# Shaping a nanobody against an Xre/MbcA/ParS antitoxin domain

The target was the antitoxin Xre/MbcA/ParS toxin-binding domain-containing protein from Gammaproteobacteria.

Target sequence: MNDWARSVACGAGLQLGCGRDSTAQARLRDTVDIINRVSEWSGGVGRAFAWFRSQPLPSFGDKTAEELVKEGRADAVKAYLTRIAEGGYA

Starting nanobody, numbered sequentially along the chain: QVQLVESGGGSVQAGGSLRLSCAASGSTFSINMMGWFRQAPGKEREGVAALATGLGFEYYADSVKGRFTVSLDNAKNTVYLQMNSLKPEDTALYYCAAYRRITSPWPSPSRVDYWGQGTQVTVSA

Backbone model:
Amino acid sequence: MNDWARSVACGAGLQLGCGRDSTAQARLRDTVDIINRVSEWSGGVGRAFAWFRSQPLPSFGDKTAEELVKEGRADAVKAYLTRIAEGGYA
Amino acid sequence: QVQLVESGGGSVQAGGSLRLSCAASGSTFSINMMGWFRQAPGKEREGVAALATGLGFEYYADSVKGRFTVSLDNAKNTVYLQMNSLKPEDTALYYCAAYRRITSPWPSPSRVDYWGQGTQVTVSA
């Protein structure tokens, strides 16, 4: 049994029931970091949270940021956000 | 370099609708926000609507909320402005704008990297 299958069985790690392992804590920290970064553009934390959970991201096969964090791909989301913040900066 | 080509302008009676299009070509990979500005004779150019293209956040001027909708076709690199319930005060030259960076929630014209040529919208009473 690989670690990937055990992580999926725990469920997103964003729920309090799974929030006591190191994977769940890392996902929560990543979630907060992403929402804070996006809040500057969304005009508020509420809109950033709705975006995090619900907005399909075409660059990631229409997955939401929440789905990507649950898959352990939070660094890819953060790199994406950095690129679009700097994309027009030459 | 990015080129922006607007279309869909014209004349319509008050209460009518128009849909503006702005097709982007060239180095469009670097574009992370697109939007619409307008300028009536004797007035300053003002923001109308904008879209953070990768993130999907939409922004609207108070004067057009509920009447105008911005949208994007990623496959065509084309942004649209659907204008409903048009009023004579919406008469203006409408400009497409593109930004390399996403900035504050309501971008200013000073941060626009590329402008279109403009398309005239005339709303008669």

All structures and outcomes described here were computed rather than measured, and remain plausible but unverified predictions.

## Contacts across the CDR loops

Following N32->R in round 1, the nanobody was predicted to bind the target more weakly. In CDR1, N32 had rested against target I84. Arginine kept that contact, hydrogen-bonded to the I84 backbone and reached target G87. These gains did not explain the result, although immobilizing a long, charged side chain may have cost more than they returned.

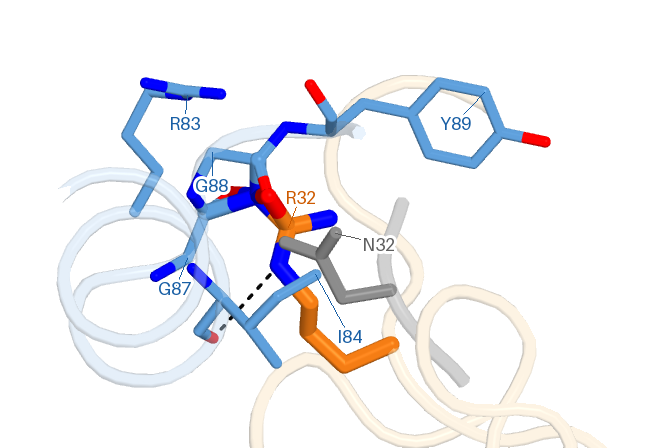
N32->R near target I84, G87 and G88, with the old side chain gray, the new one orange and target residues blue. In every panel, a dashed line is a polar contact in that particular model; the description keeps to bonds found in a majority of the models.

Round 2 tested F57->W, and predicted binding fell sharply. The phenylalanine, in CDR2, had lain against target V38, S42 and W51, a largely nonpolar patch of helical residues. With tryptophan, the nanobody could not be placed reliably, suggesting that the larger ring fitted poorly.

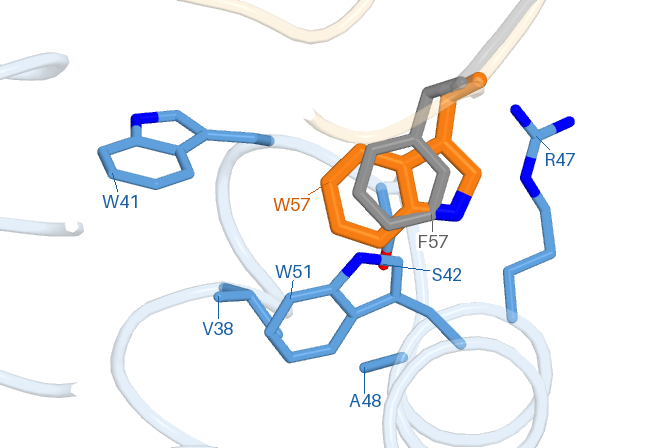
F57->W beside target V38, W41, S42 and W51.

In round 3, N32->Q left the modelled complex about as stable as before. Glutamine offered the same neutral amide on a longer side chain and met target I84 as asparagine had. The starting design remained the incumbent.

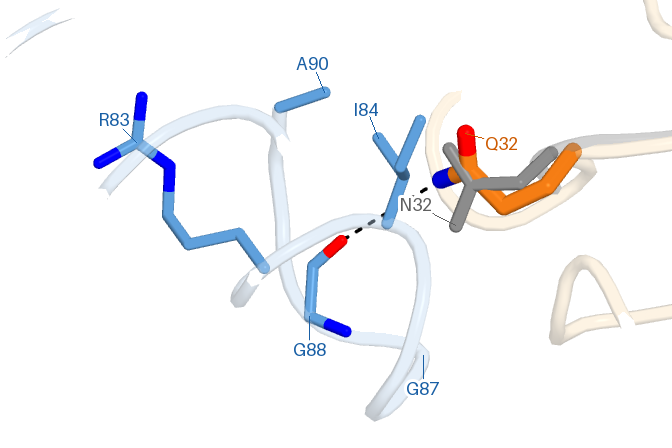
N32->Q near target R83, I84 and G87.

After T103->L in round 4, the nanobody was expected to bind about as strongly as the incumbent. This CDR3 threonine had only grazed target W41, and leucine made no lasting contact. The added hydrophobic surface apparently found nothing to cover, and the replacement was dropped.

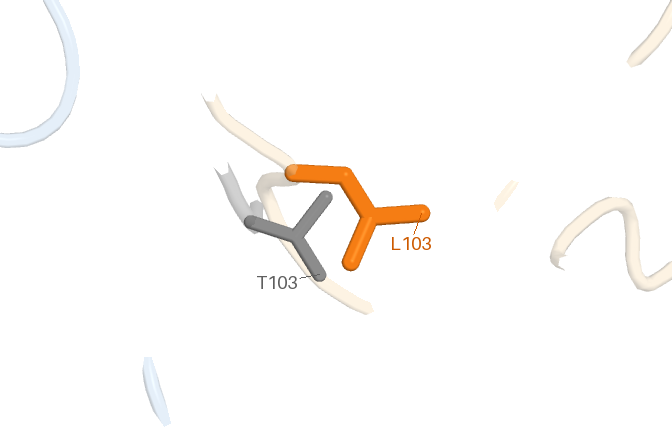
T103->L, with no target residue close enough to be drawn.

Round 5 introduced I102->V, and predicted binding rose. Like isoleucine, valine at this CDR3 position packed against target W41 and I84, but it also formed a hydrogen bond between its own backbone and that of I84. Binder F57 gained contact with target W41 as well. Removing a methyl group may have let the loop settle closer while preserving a branched, hydrophobic side chain. This variant became the incumbent.

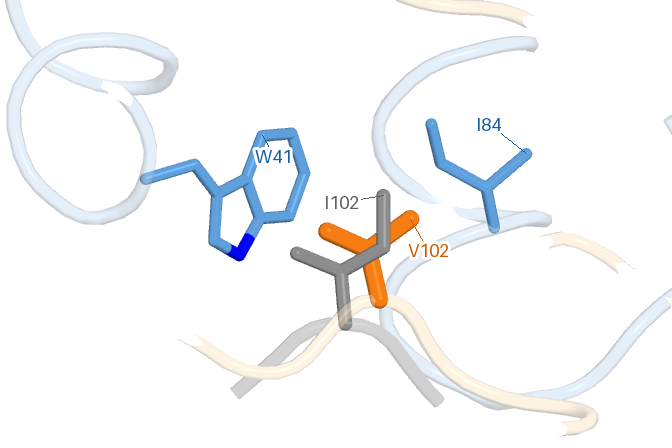
I102->V with target W41 and I84.

## The margins of CDR2 and CDR3

The replacement in round 6, G54->D, destabilized the predicted complex. G54 in CDR2 had lightly brushed target L57, P58 and Y80, whereas aspartate hydrogen-bonded to target S59. That bond may not have repaid the cost of placing a charge near nonpolar residues, or of losing glycine's backbone freedom.

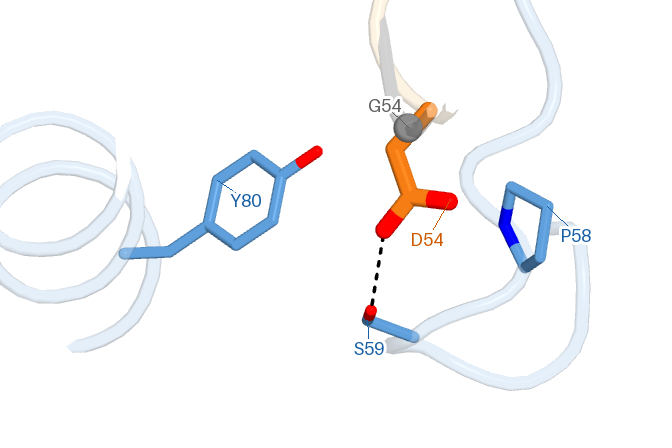
G54->D near target P58, S59 and Y80.

Following P107->T in round 7, the nanobody was predicted to bind more strongly. Neither residue at this CDR3 position made steady contact with the target. Elsewhere, binder F29 lost its packing against target Y89, and binder N32 lost a hydrogen bond to the backbone of target G88. The contacts therefore did not explain the gain, though removing proline may have relaxed the loop. The new incumbent carried I102->V + P107->T.

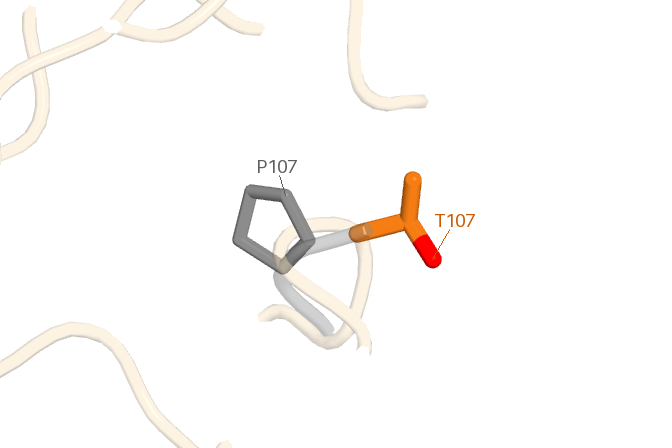
P107->T, with no target residue near enough to show.

## The surface around target W41, W51 and I84

With F57->S in round 8, predicted binding dropped steeply. In the incumbent, the phenyl ring covered target V38, W41, S42 and W51. The serine variant had no dependable binding arrangement, probably because a small, polar side chain could not replace that packing.

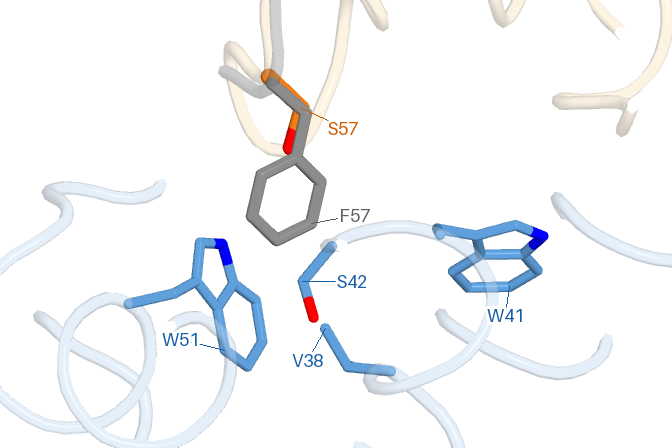
F57->S laid onto the earlier design's pose, with target V38, W41, S42 and W51.

In round 9, G54->R greatly destabilized the modelled complex. Arginine only skimmed target L57, Y80 and I84, engaging little more than glycine had, while binder R101 lost contact with target A85. Since both charges had now fared badly, the position probably needed glycine's small size or flexibility.

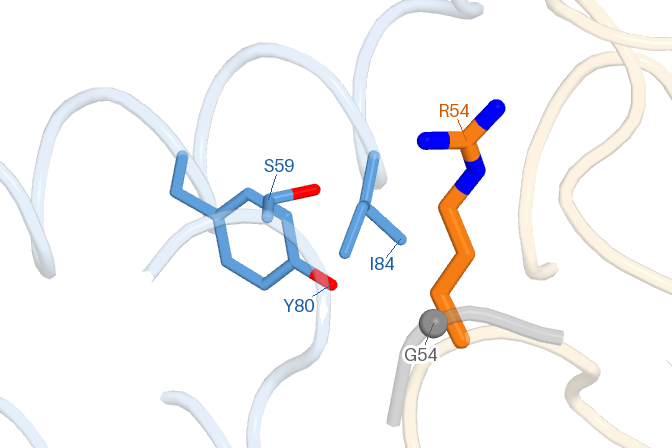
G54->R near target S59, Y80 and I84.

After F57->Y in round 10, the nanobody was expected to bind far more weakly. Tyrosine added only a hydroxyl to the ring that had covered target V38, W41, S42 and W51, yet no convincing pose emerged. The patch may have offered neither room nor a hydrogen-bond partner for that group.

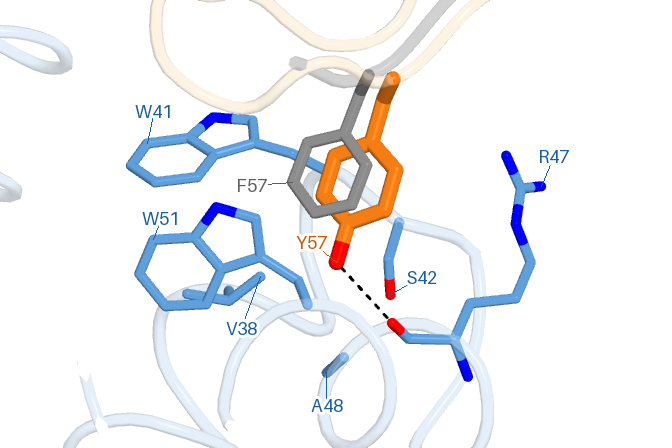
F57->Y beside target V38, W41, S42 and W51.

Round 11 tested L55->S, and predicted binding declined sharply. L55 in CDR2 had nestled against target W41, W51 and I84, with its backbone hydrogen-bonded to W51. Serine could in principle have kept that bond, but the variant's placement was uncertain, which pointed to the importance of leucine's hydrophobic side chain.

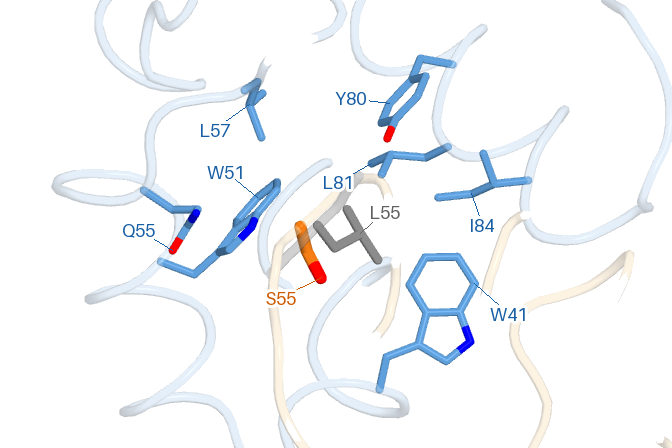
L55->S laid onto the earlier design's pose, with target W41, W51 and I84.

The replacement in round 12, V102->A, made the predicted complex less stable. The backbone of the incumbent's V102 hydrogen-bonded to both target W41 and the backbone of target I84. Alanine preserved these bonds and the W41 packing but no longer packed against I84. A new bond from the binder's G54 backbone to target Y80 apparently did not compensate for the shorter side chain.

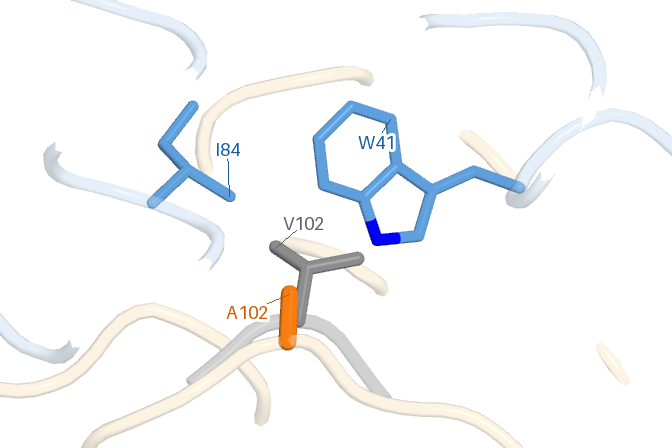
V102->A with target W41 and I84.

Following L55->R in round 13, the nanobody was predicted to bind much more weakly. Leucine's contacts with target W41, W51 and I84 gave way to a complex with no well-defined geometry. Although arginine can stack on tryptophan, its length and charge probably suited this nonpolar site poorly.

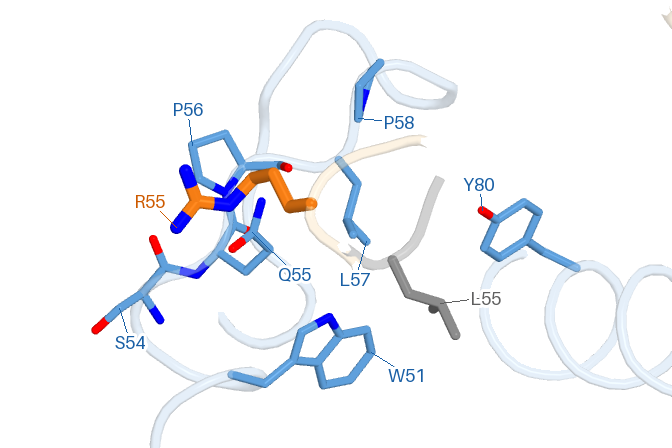
L55->R laid onto the earlier design's pose, with target W51, Q55, L57 and Y80.

Round 14 repeated F57->W on the current incumbent, and predicted binding fell a long way. This time tryptophan did settle against target V38, W41, S42 and W51, as phenylalanine had. Binder F29 also met target Y89, and the backbones of binder G54 and E58 bonded to target Y80 and R47, respectively. The contacts did not account for the loss; touching the same residues evidently did not ensure an equally good fit.

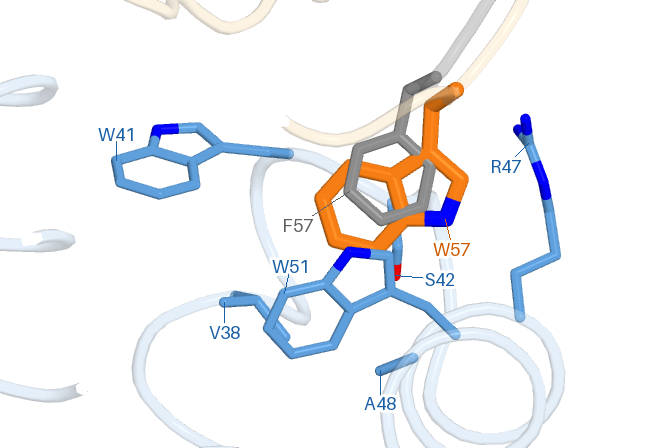
F57->W among target V38, W41, S42, R47 and W51.

In round 15, L55->H severely destabilized the modelled complex. No reliable pose took the place of leucine's packing on target W41, W51 and I84. Histidine was closer to leucine in size than serine was, but flat and polar, suggesting that bulk alone could not satisfy this site.

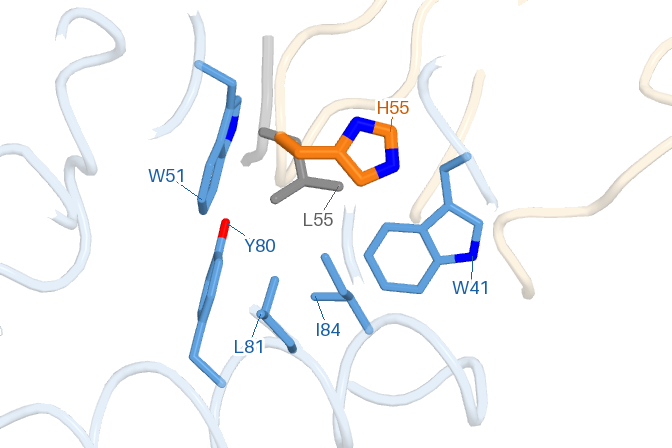
L55->H near target W41, W51, Y80 and I84.

## The hydrophobic contacts and their neighbours

After R100->E in round 16, the nanobody was expected to bind about as strongly as before. R100 in CDR3 had made only glancing contact with target I84 and G87. Glutamate did likewise and also grazed target G88, while binder F29 gained packing on target Y89. Tolerance of a charge reversal suggested a peripheral position, and the incumbent was retained.

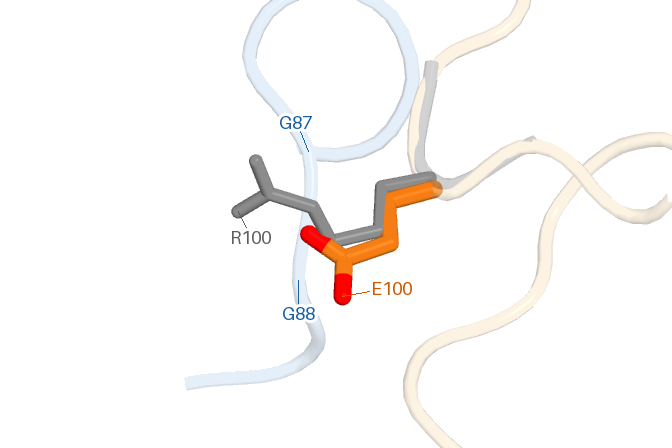
R100->E near target G87 and G88.

With F57->M in round 17, predicted binding went steeply downward. Methionine still reached target V38, S42 and W51 but lost W41, while the backbones of binder G54 and E58 gained bonds to target Y80 and R47. A flexible hydrophobic chain seemed a poor substitute for the flat, rigid phenyl ring.

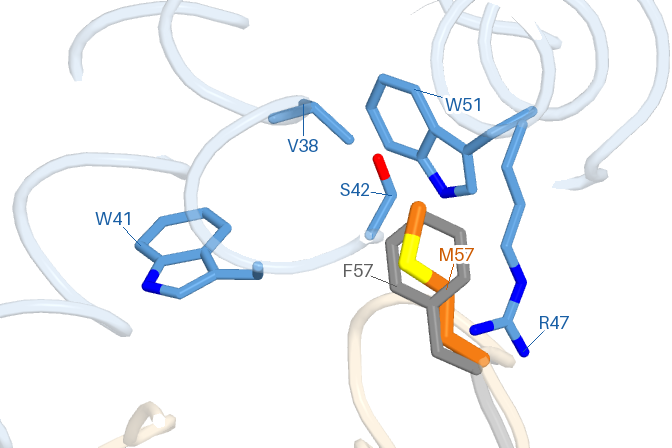
F57->M beside target V38, W41, S42 and W51.

The replacement in round 18, V102->H, destabilized the predicted complex. Histidine kept the packing on target W41 and the backbone bond with target I84, but lost the I84 packing and the hydrogen bond to W41. Binder R101 also parted from target A85, although binder F29 gained contact with target Y89. As with alanine, the decline accompanied a loss of side-chain contact with I84.

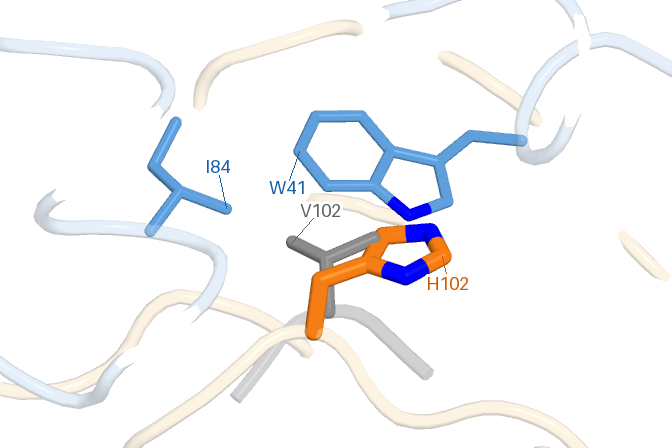
V102->H with target W41 and I84.

Following G56->L in round 19, the nanobody was predicted to bind more weakly. G56 in CDR2 had scarcely reached target Q55. Leucine packed against target loop residues Q55 and P58, but its binder neighbour F57 lost contact with target W41. New packing at the edge may thus have disturbed a more valuable contact at the centre.

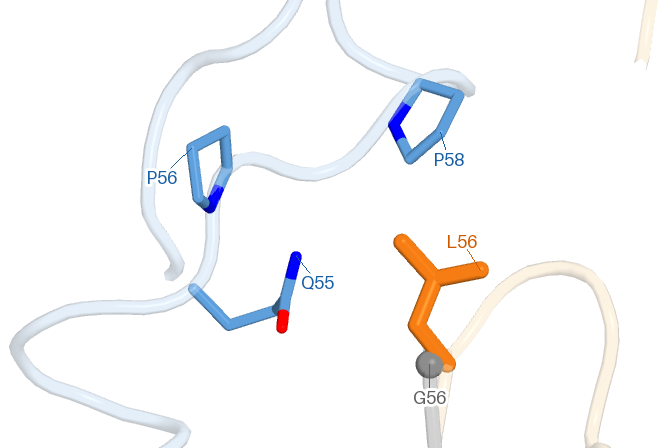
G56->L near target Q55, P56 and P58.

## The interface as a whole

The best design was the incumbent established in round 7, carrying I102->V + P107->T. It was predicted to bind far better than the starting nanobody, and its interface was modelled with confidence.

Final sequence: QVQLVESGGGSVQAGGSLRLSCAASGSTFSINMMGWFRQAPGKEREGVAALATGLGFEYYADSVKGRFTVSLDNAKNTVYLQMNSLKPEDTALYYCAAYRRVTSPWTSPSRVDYWGQGTQVTVSA

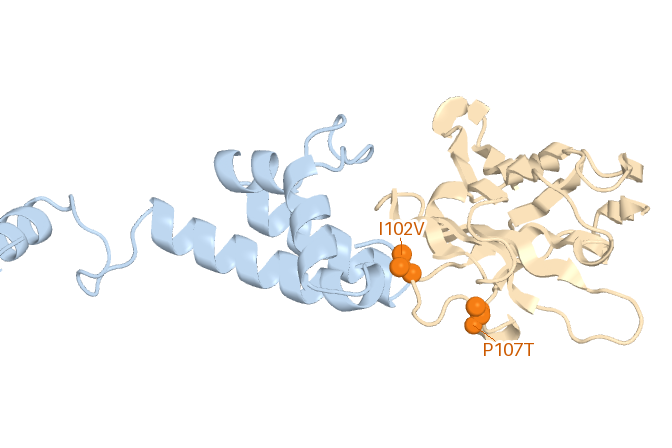
The whole final complex, with the target pale blue, the binder pale orange and the side chains from I102->V + P107->T as orange spheres.

The predictions favored closely fitted hydrophobic side chains at binder positions 55, 57 and 102, gathered around target W41, W51 and I84. Position 55 preferred leucine to polar or charged residues. Position 57 needed phenylalanine's plain ring, since smaller, larger, hydroxylated and flexible alternatives all fared far worse. Position 102 did best with valine, which combined packing on I84 with backbone hydrogen bonds.

Around this core, binder N32 rested on target I84, binder Y59 bonded to the backbone of target W41, and binder R101 lay against target A85 and E86. The predictions also favored glycine at binder positions 54 and 56, and threonine over proline at 107, while 100 and 103 tolerated the replacements tried. They argued against arginine at 32, charge at 54, added bulk at 56 and polar groups in the hydrophobic core, even where a replacement brought new contacts.